Substitutions in a nanobody against an HTH lysR-type domain-containing protein

The target is an HTH lysR-type domain-containing protein from unclassified Candidatus Bathyarchaeota.

Target sequence: MAGLRAKFKLWLELDDQPLLGEGGYALLRAIDEVGSIMAACRRLELSYRKAMYYLRKLEKRLGRKVVEAHRGGRGGGEARLTADGRALVEAYRAIREALEAALADVAPRVLSGLELQAQAP

Starting nanobody, numbered sequentially along the chain: QVQLVESGGGLVQPGGSLRLSCAASGITGRVTAMGWYRQAPGKQRELVARSYSSGLTDYADSVKGRFTISRDNDKSTVYLQMNSLKPEDTAVYYCNIITYDDGTGTAYNSWGQGTQVTVSS

The two are predicted to dock like this:
């Protein structure tokens, strides 16, 4: 039973609607790492238009800026996360890591019992 | 293939101090956390302290205020400073690393061979 595994998905919600999932987290991380929304989109193979729509919606729902852009206007030139944007990304990361640790601790123990049943004569 | 090299265990009198070190090599995947577990004779292995890559830490209630976990910024090395040691801290201490493979969605525990800590008058 080497192929039996447990996975999870994590997303944050605001007012019972998804706010930040794996894709949004990856986008914000990439913007912070490469310093450009367009370059982050290229790295992630995402449409720039869709990424900008997501960022605007995220900021509207939060009532806060998450990304700030410099030189060359919005979305061009240079970009970075705001303090609020960085806090959001780090909160997602911290929660994800706690879940990853729980998965590592629990899944092998629980799933190995199923393997014993499958291999019994 | 992760390898963990532990050091710093030994015999100490009650009230004494020890500092454990663990260096990891051969890491594959993303490091979720590094930490220390312990196992006393006749007992289950238990978490002592864990340092998440996000910067959060967990401690067992029995060691809070006495033990401090820390990590090197640029190295895969974790430390456990153990102060005010008590006889009930006597155990084999195991270094642990949790890694996550984003491609397969699998979390892995890897363990060191353990180092004996004995607190005795």
């Amino acid at each position: 039973m080497a192929g039996l595994r447990a996975k999870f998905k994590l997303w944050l919600e605001l007012d019972d609607q998804p706010l930040l999932g794996e894709g949004g987290y990856a986008l914000l991380r990439a913007i912070d790492e490469v310093g450009s929304i367009m370059a982050a989109c290229r790295r992630l193979e995402l449409s720039y238009r869709k990424a900008m729509y997501y960022l605007r919606k995220l900021e509207k729902r939060l009532g806060r800026k998450v990304v700030e852009a410099h030189r060359g206007g919005r979305g061009g030139g240079e970009a970075r996360l705001t303090a609020d944007g960085r806090a959001l990304v780090e909160a997602y990361r911290a929660i994800r890591e706690a879940l990853e640790a729980a998965l590592a601790d629990v899944a092998p123990r629980v799933l190995s019992g199923l393997e014993l049943q499958a291999q019994a004569p | 293939q992760v390898q963990l090299v532990e050091s710093g265990g030994g015999l100490v009198q009650p009230g004494g101090s020890l500092r454990l070190s663990c260096a990891a090599s051969g890491i594959t995947g993303r490091v979720t956390a590094m930490g220390w577990y312990r196992q006393a004779p006749g007992k289950q292995r238990e978490l002592v302290a864990r340092s998440y890559s996000s910067g959060l830490t967990d401690y067992a209630d029995s060691v809070k205020g006495r033990f401090t976990i820390s990590r090197d910024n640029d190295k895969s090395t974790v430390y456990l400073q153990m102060n005010s040691l008590k006889p009930e801290d006597t155990a084999v201490y195991y270094c642990n690393i949790i890694t996550y493979d984003d491609g397969t969605g699998t979390a892995y525990n890897s363990w060191g061979q353990g180092t004996q800590v004995t607190v005795s008058s």

All structures and outcomes here are computed predictions, and none is measured.

1. As a variant of the starting design, our first baseline, S to D at position 54 is predicted to be a far weaker binder. S54 in CDR2 lies against the target's helical residues R93 and A94 and hydrogen bonds to E97. With aspartate, the model finds no reliable binding mode, plausibly because the new negative charge is repelled by E97.

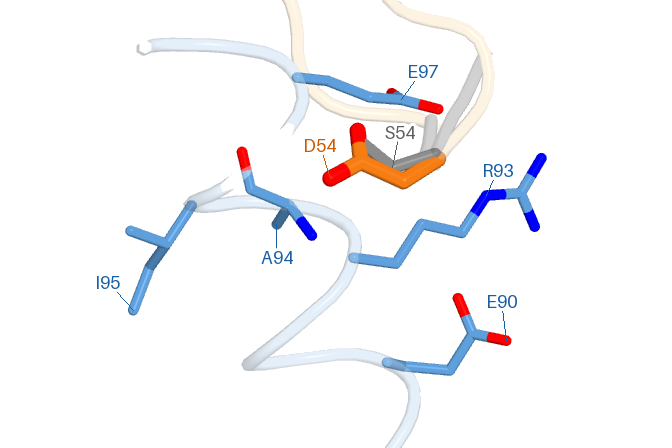
S to D at position 54, overlaid on the baseline pose near target R93, A94 and E97, with the old side chain gray, the new one orange and target residues blue. Each close-up shows one of several predicted models, with close polar atoms joined by dashes; a bond that most other predictions lack is treated as absent in the text.

2. When Y to F at position 52, S to F at position 54 and T to K at position 104 enter the baseline together, predicted binding declines sharply. Originally, Y52 rests on target E97, A98 and A101, and CDR3's T104 makes a backbone hydrogen bond to target K7. The variant has no dependable pose. Phenylalanine cannot supply a side-chain hydrogen bond to E97, and lysine may repel K7, but the effects cannot be separated.

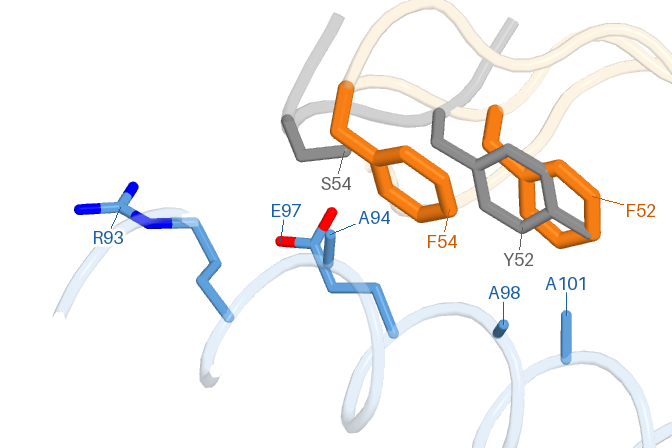
Y to F at position 52 and S to F at position 54, with target R93, A94, E97, A98 and A101.

3. Carrying Y to L at position 52, the modelled complex appears less stable than the baseline. Leucine still touches target E97 and A98 but no longer reaches A101, and binder S54 loses its packing against target R93. The broad tyrosine ring probably covers this alanine-rich patch better.

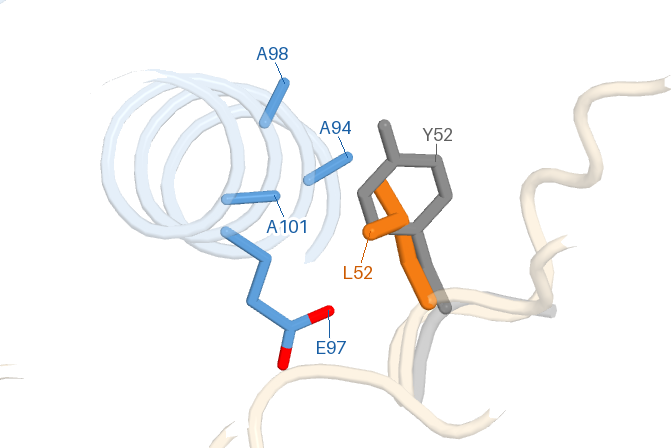
Y to L at position 52, with target E97, A98 and A101.

4. The variant with R to E at position 50, S to I at position 54 and N to K at position 109 performs far worse than the baseline in prediction. Target D105 normally takes a salt bridge from R50 in CDR2 and hydrogen bonds from N109 in CDR3 and Y37 in the framework. The variant cannot be placed with confidence. Reversing the charge opposite D105 is a likely problem, though the other substitutions may contribute.

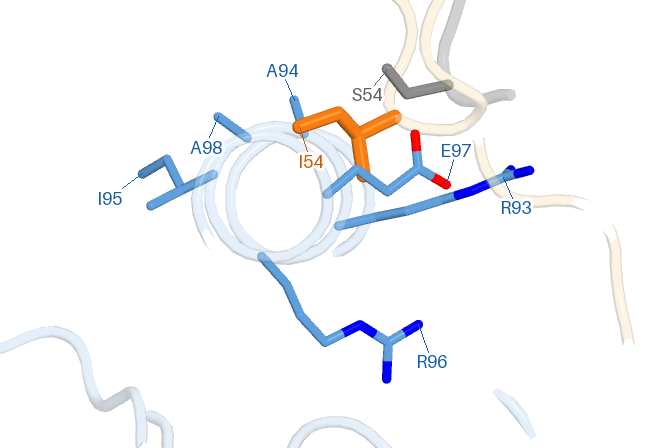
S to I at position 54, overlaid on the baseline pose near target R93, A94 and E97.

5. With V replacing Y at position 52, the nanobody is expected to be a greatly inferior binder. No convincing complex forms in the model. Valine is shorter still than leucine, so the trend suggests that this position needs enough reach to span target E97, A98 and A101.

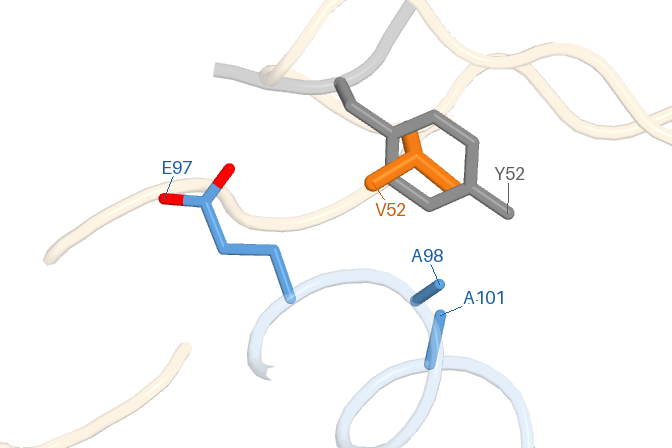
Y to V at position 52, with target E97, A98 and A101.

6. For S to H at position 54, the predicted binding is essentially unchanged, and the baseline keeps serine. Histidine preserves the packing on target R93 and A94 and the hydrogen bonds to E97, while also leaning against E97. There seems to be room for a larger residue here, and hydrogen donation, which serine and histidine share, may matter more than size.

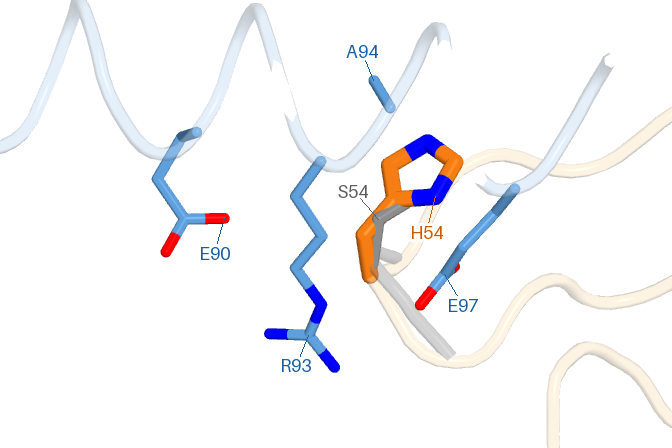
S to H at position 54, with target R93, A94 and E97.

7. The variant combining S to H at position 53, S to I at position 54 and T to W at position 104 is predicted to bind far more weakly. In the baseline, CDR2's S53 makes backbone hydrogen bonds with target R93 and E97. The variant yields no trustworthy pose. Added bulk may crowd the interface, and isoleucine has no donor in its side chain, but neither explanation is isolated.

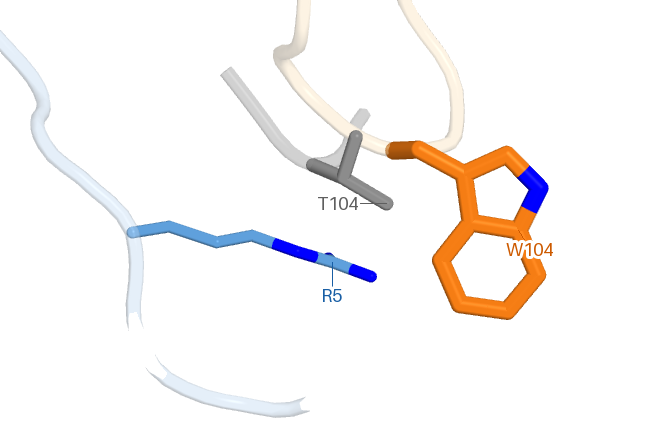
T to W at position 104, overlaid on the baseline pose near target R5.

8. When S to V at position 54, Y to F at position 100 and G to P at position 105 are introduced, computed binding drops steeply. In the baseline's CDR3, Y100 packs against target E100, while G105 only grazes target A6, K7 and L103. The variant's placement is uncertain. Valine removes a hydroxyl beside target E97 and proline could distort the loop, so the tyrosine substitution cannot be judged separately.

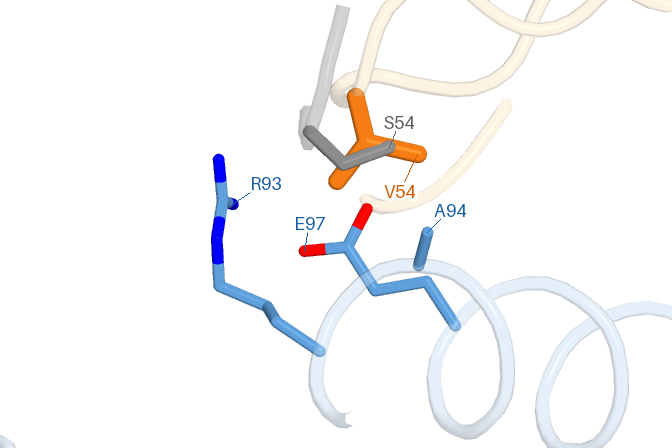
S to V at position 54, with target R93, A94 and E97.

9. Carrying R to W at position 30, Y to W at position 52 and Y to K at position 108, the predicted complex appears much less stable. R30 in CDR1 normally forms a salt bridge with target E100, despite lying near the positive R96, and CDR3's Y108 just brushes target A104. No reliable pose emerges. Losing the salt bridge or enlarging the ring at position 52 could each be responsible.

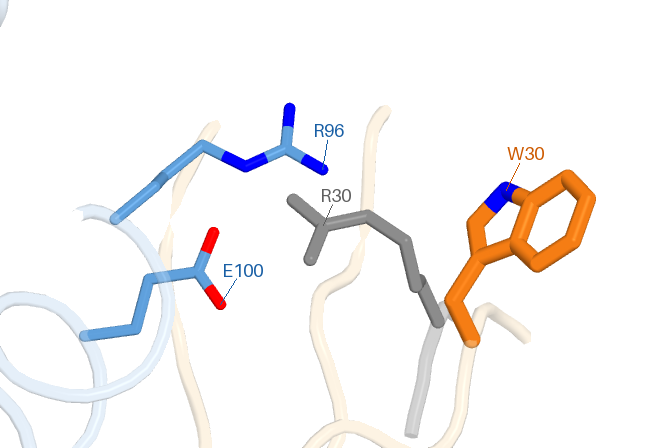
R to W at position 30, overlaid on the baseline pose near target R96 and E100.

10. With R to G at position 50, S to D at position 53 and G to V at position 105, the variant fares far worse in the computation. The model settles on no clear binding mode. Glycine cannot form the salt bridge to target D105, aspartate brings negative charge near target E97, and valine may strain CDR3. Their individual costs are unknown.

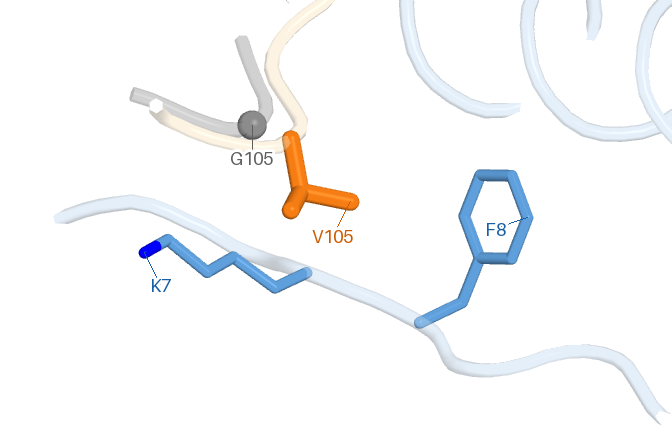
G to V at position 105, overlaid on the baseline pose near target K7 and F8.

11. With T changed to Y at position 32, the nanobody is predicted to be a much poorer binder. T32 in CDR1 nestles against target E97 and E100 and hydrogen bonds to E100. The variant has no credible pose, suggesting that a ring does not fit so close to the helix.

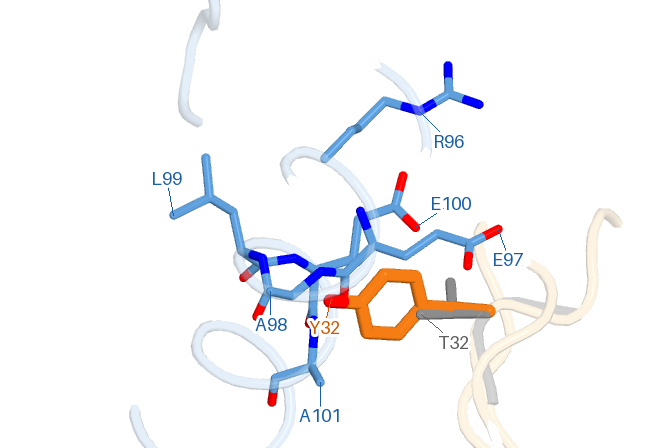
T to Y at position 32, overlaid on the baseline pose near target E97, E100 and A101.

12. For T to Q at position 106, the prediction is improved binding, and this variant becomes the baseline. Threonine in this CDR3 position hardly reaches R5 in a target loop. Glutamine packs against R5 and hydrogen bonds to the backbone of target A6, probably thanks to its longer side chain and terminal amide. Binder D102 also no longer sits close to the like-charged target E100, which may help, although binder N109 loses its packing on target A104.

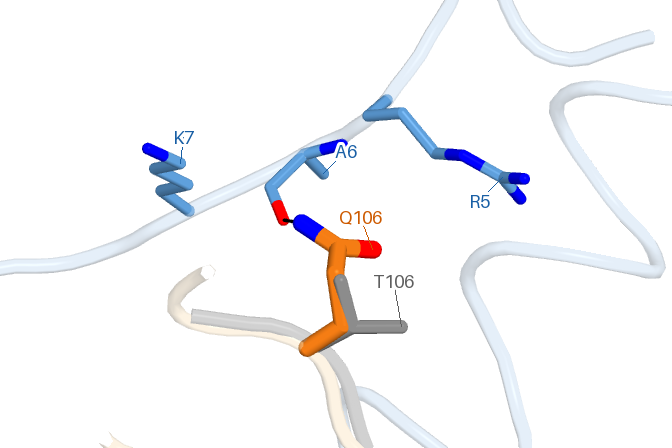
T to Q at position 106, with target R5, A6 and K7.

13. As a variant of the new baseline, T to H at position 32 is predicted to be a far weaker binder. As with tyrosine, no dependable complex is found. Both rings could in principle hydrogen bond to target E100, so size is the likelier obstacle.

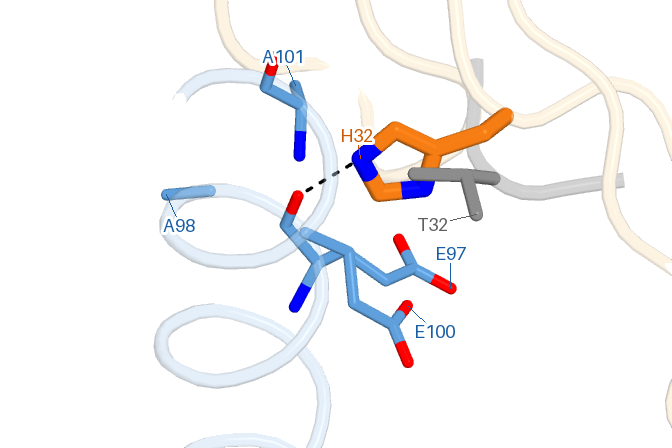
T to H at position 32, with target E97, E100 and A101.

14. When T to V at position 32 is introduced, predicted binding holds about steady, and threonine stays in the baseline. Valine has nearly the same shape and keeps the packing on target E97 and E100 without the hydrogen bond. In CDR3, A107 trades target L103 and A104 for E100, and T104 loses its backbone bond to target K7. Fit seems to count for more than the hydroxyl at position 32.

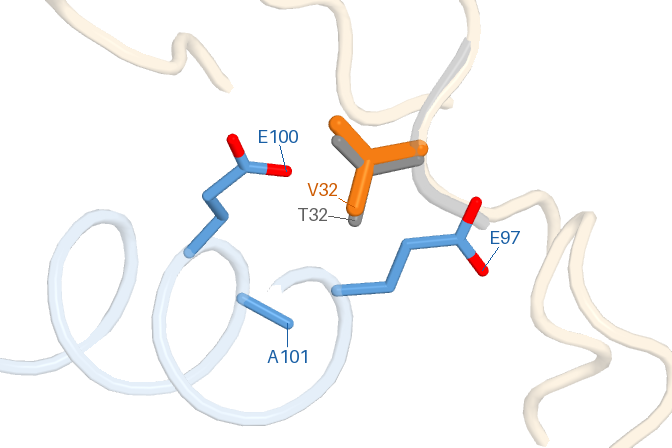
T to V at position 32, with target E97, E100 and A101.

15. Carrying T to I at position 32, the computed complex appears less stable than the baseline. Isoleucine also packs on target E97 and E100 without a hydrogen bond. Binder A107 gains target E100 and loses L103, T104 loses its bond to target K7, and S54 slips off target R93. These shifts resemble valine's and only partly explain the result, but one extra carbon may already crowd the site.

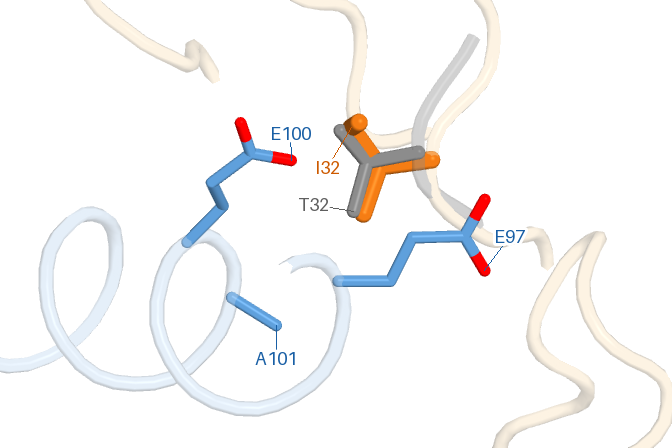
T to I at position 32, with target E97, E100 and A101.

16. The variant with R to K at position 30, S to G at position 53 and G to N at position 105 is predicted to perform far worse than the baseline. K30 loses the salt bridge to target E100 and sits near the positive target residues R29 and R96, while binder N109 loses its hydrogen bond to target D105. G53 keeps the backbone bonds, and N105 packs on target K7. A new salt bridge from binder D102 to target R96 and a hydrogen bond from Q106 to target R5 apparently do not compensate. Lysine's surroundings make it a suspect, but it is not tested alone.

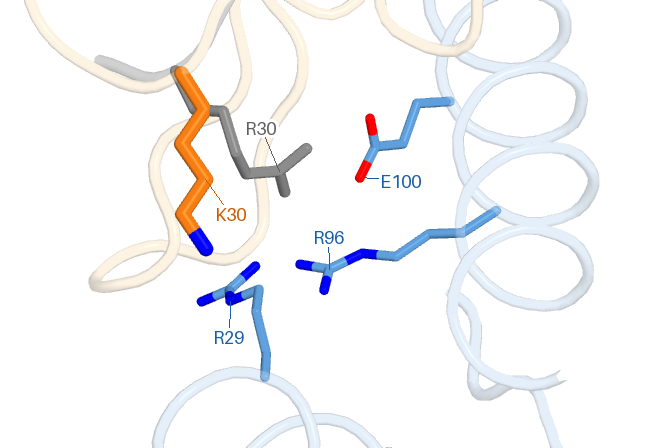
R to K at position 30, with target R29, R96 and E100.

17. With D to E at position 58, A to P at position 107 and N to H at position 109 installed, the nanobody is expected to be a superior binder, and all three are kept. P107 retains alanine's packing on target L103 and A104 and adds E100, and its ring may also stiffen CDR3. H109 keeps the hydrogen bond to target D105 and exchanges a bond to the backbone of A104 for packing against it. Position 58 in CDR2 has no steady target contact before or after, and binder T104 loses its bond to target K7. Better CDR3 packing is a reasonable explanation, but the credit belongs to the set.

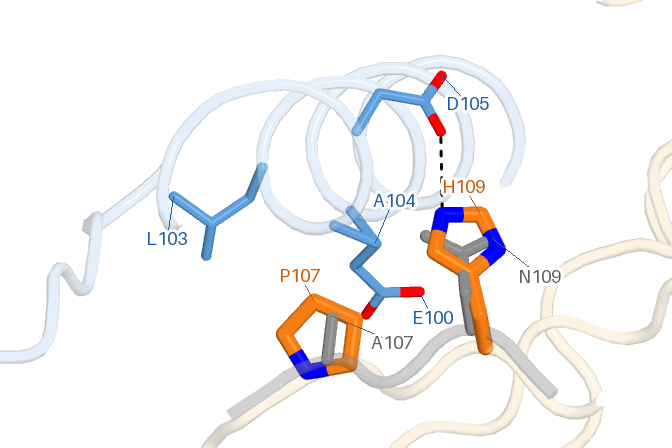
A to P at position 107 and N to H at position 109, with target E100, L103, A104 and D105.

The best design overall carries E58, Q106, P107 and H109. It is predicted to bind better than the starting nanobody, with a confidently modelled interface.

Final sequence: QVQLVESGGGLVQPGGSLRLSCAASGITGRVTAMGWYRQAPGKQRELVARSYSSGLTEYADSVKGRFTISRDNDKSTVYLQMNSLKPEDTAVYYCNIITYDDGTGQPYHSWGQGTQVTVSS

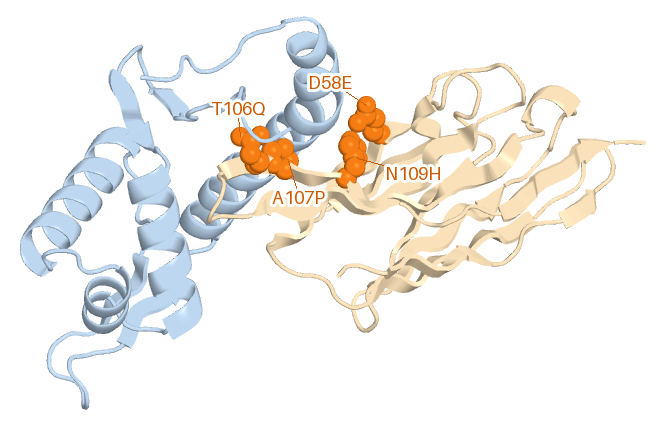
The final complex, with the target pale blue, the binder pale orange and side chains that differ from the start as orange spheres.

The predictions favor a binder that covers the target's helical surface from R93 to D105 and complements its acidic residues. Binder R30 forms a salt bridge with target E100, while R50 forms one with target D105, supported by hydrogen bonds from Y37 and H109. The arginines look worth keeping, although they are only replaced alongside other residues.

Position 32 favors a small branched side chain, threonine or valine. Position 52 favors tyrosine across target E97, A98 and A101. Beside the backbone bonds of S53, position 54 suits a hydrogen donor for target E97, either serine or histidine. In CDR3, I98 and Y100 pack on target A101 and E100 respectively, glutamine at 106 reaches the target loop at R5 and A6, and P107 and H109 are favored as part of a set that packs around target A104.

The predictions argue against aspartate at 54, smaller aliphatic residues at 52, and isoleucine or rings at 32. Every variant with a hydrophobic residue at 54 or a replaced arginine at 30 or 50 is also predicted to bind far worse, though other substitutions may share the blame.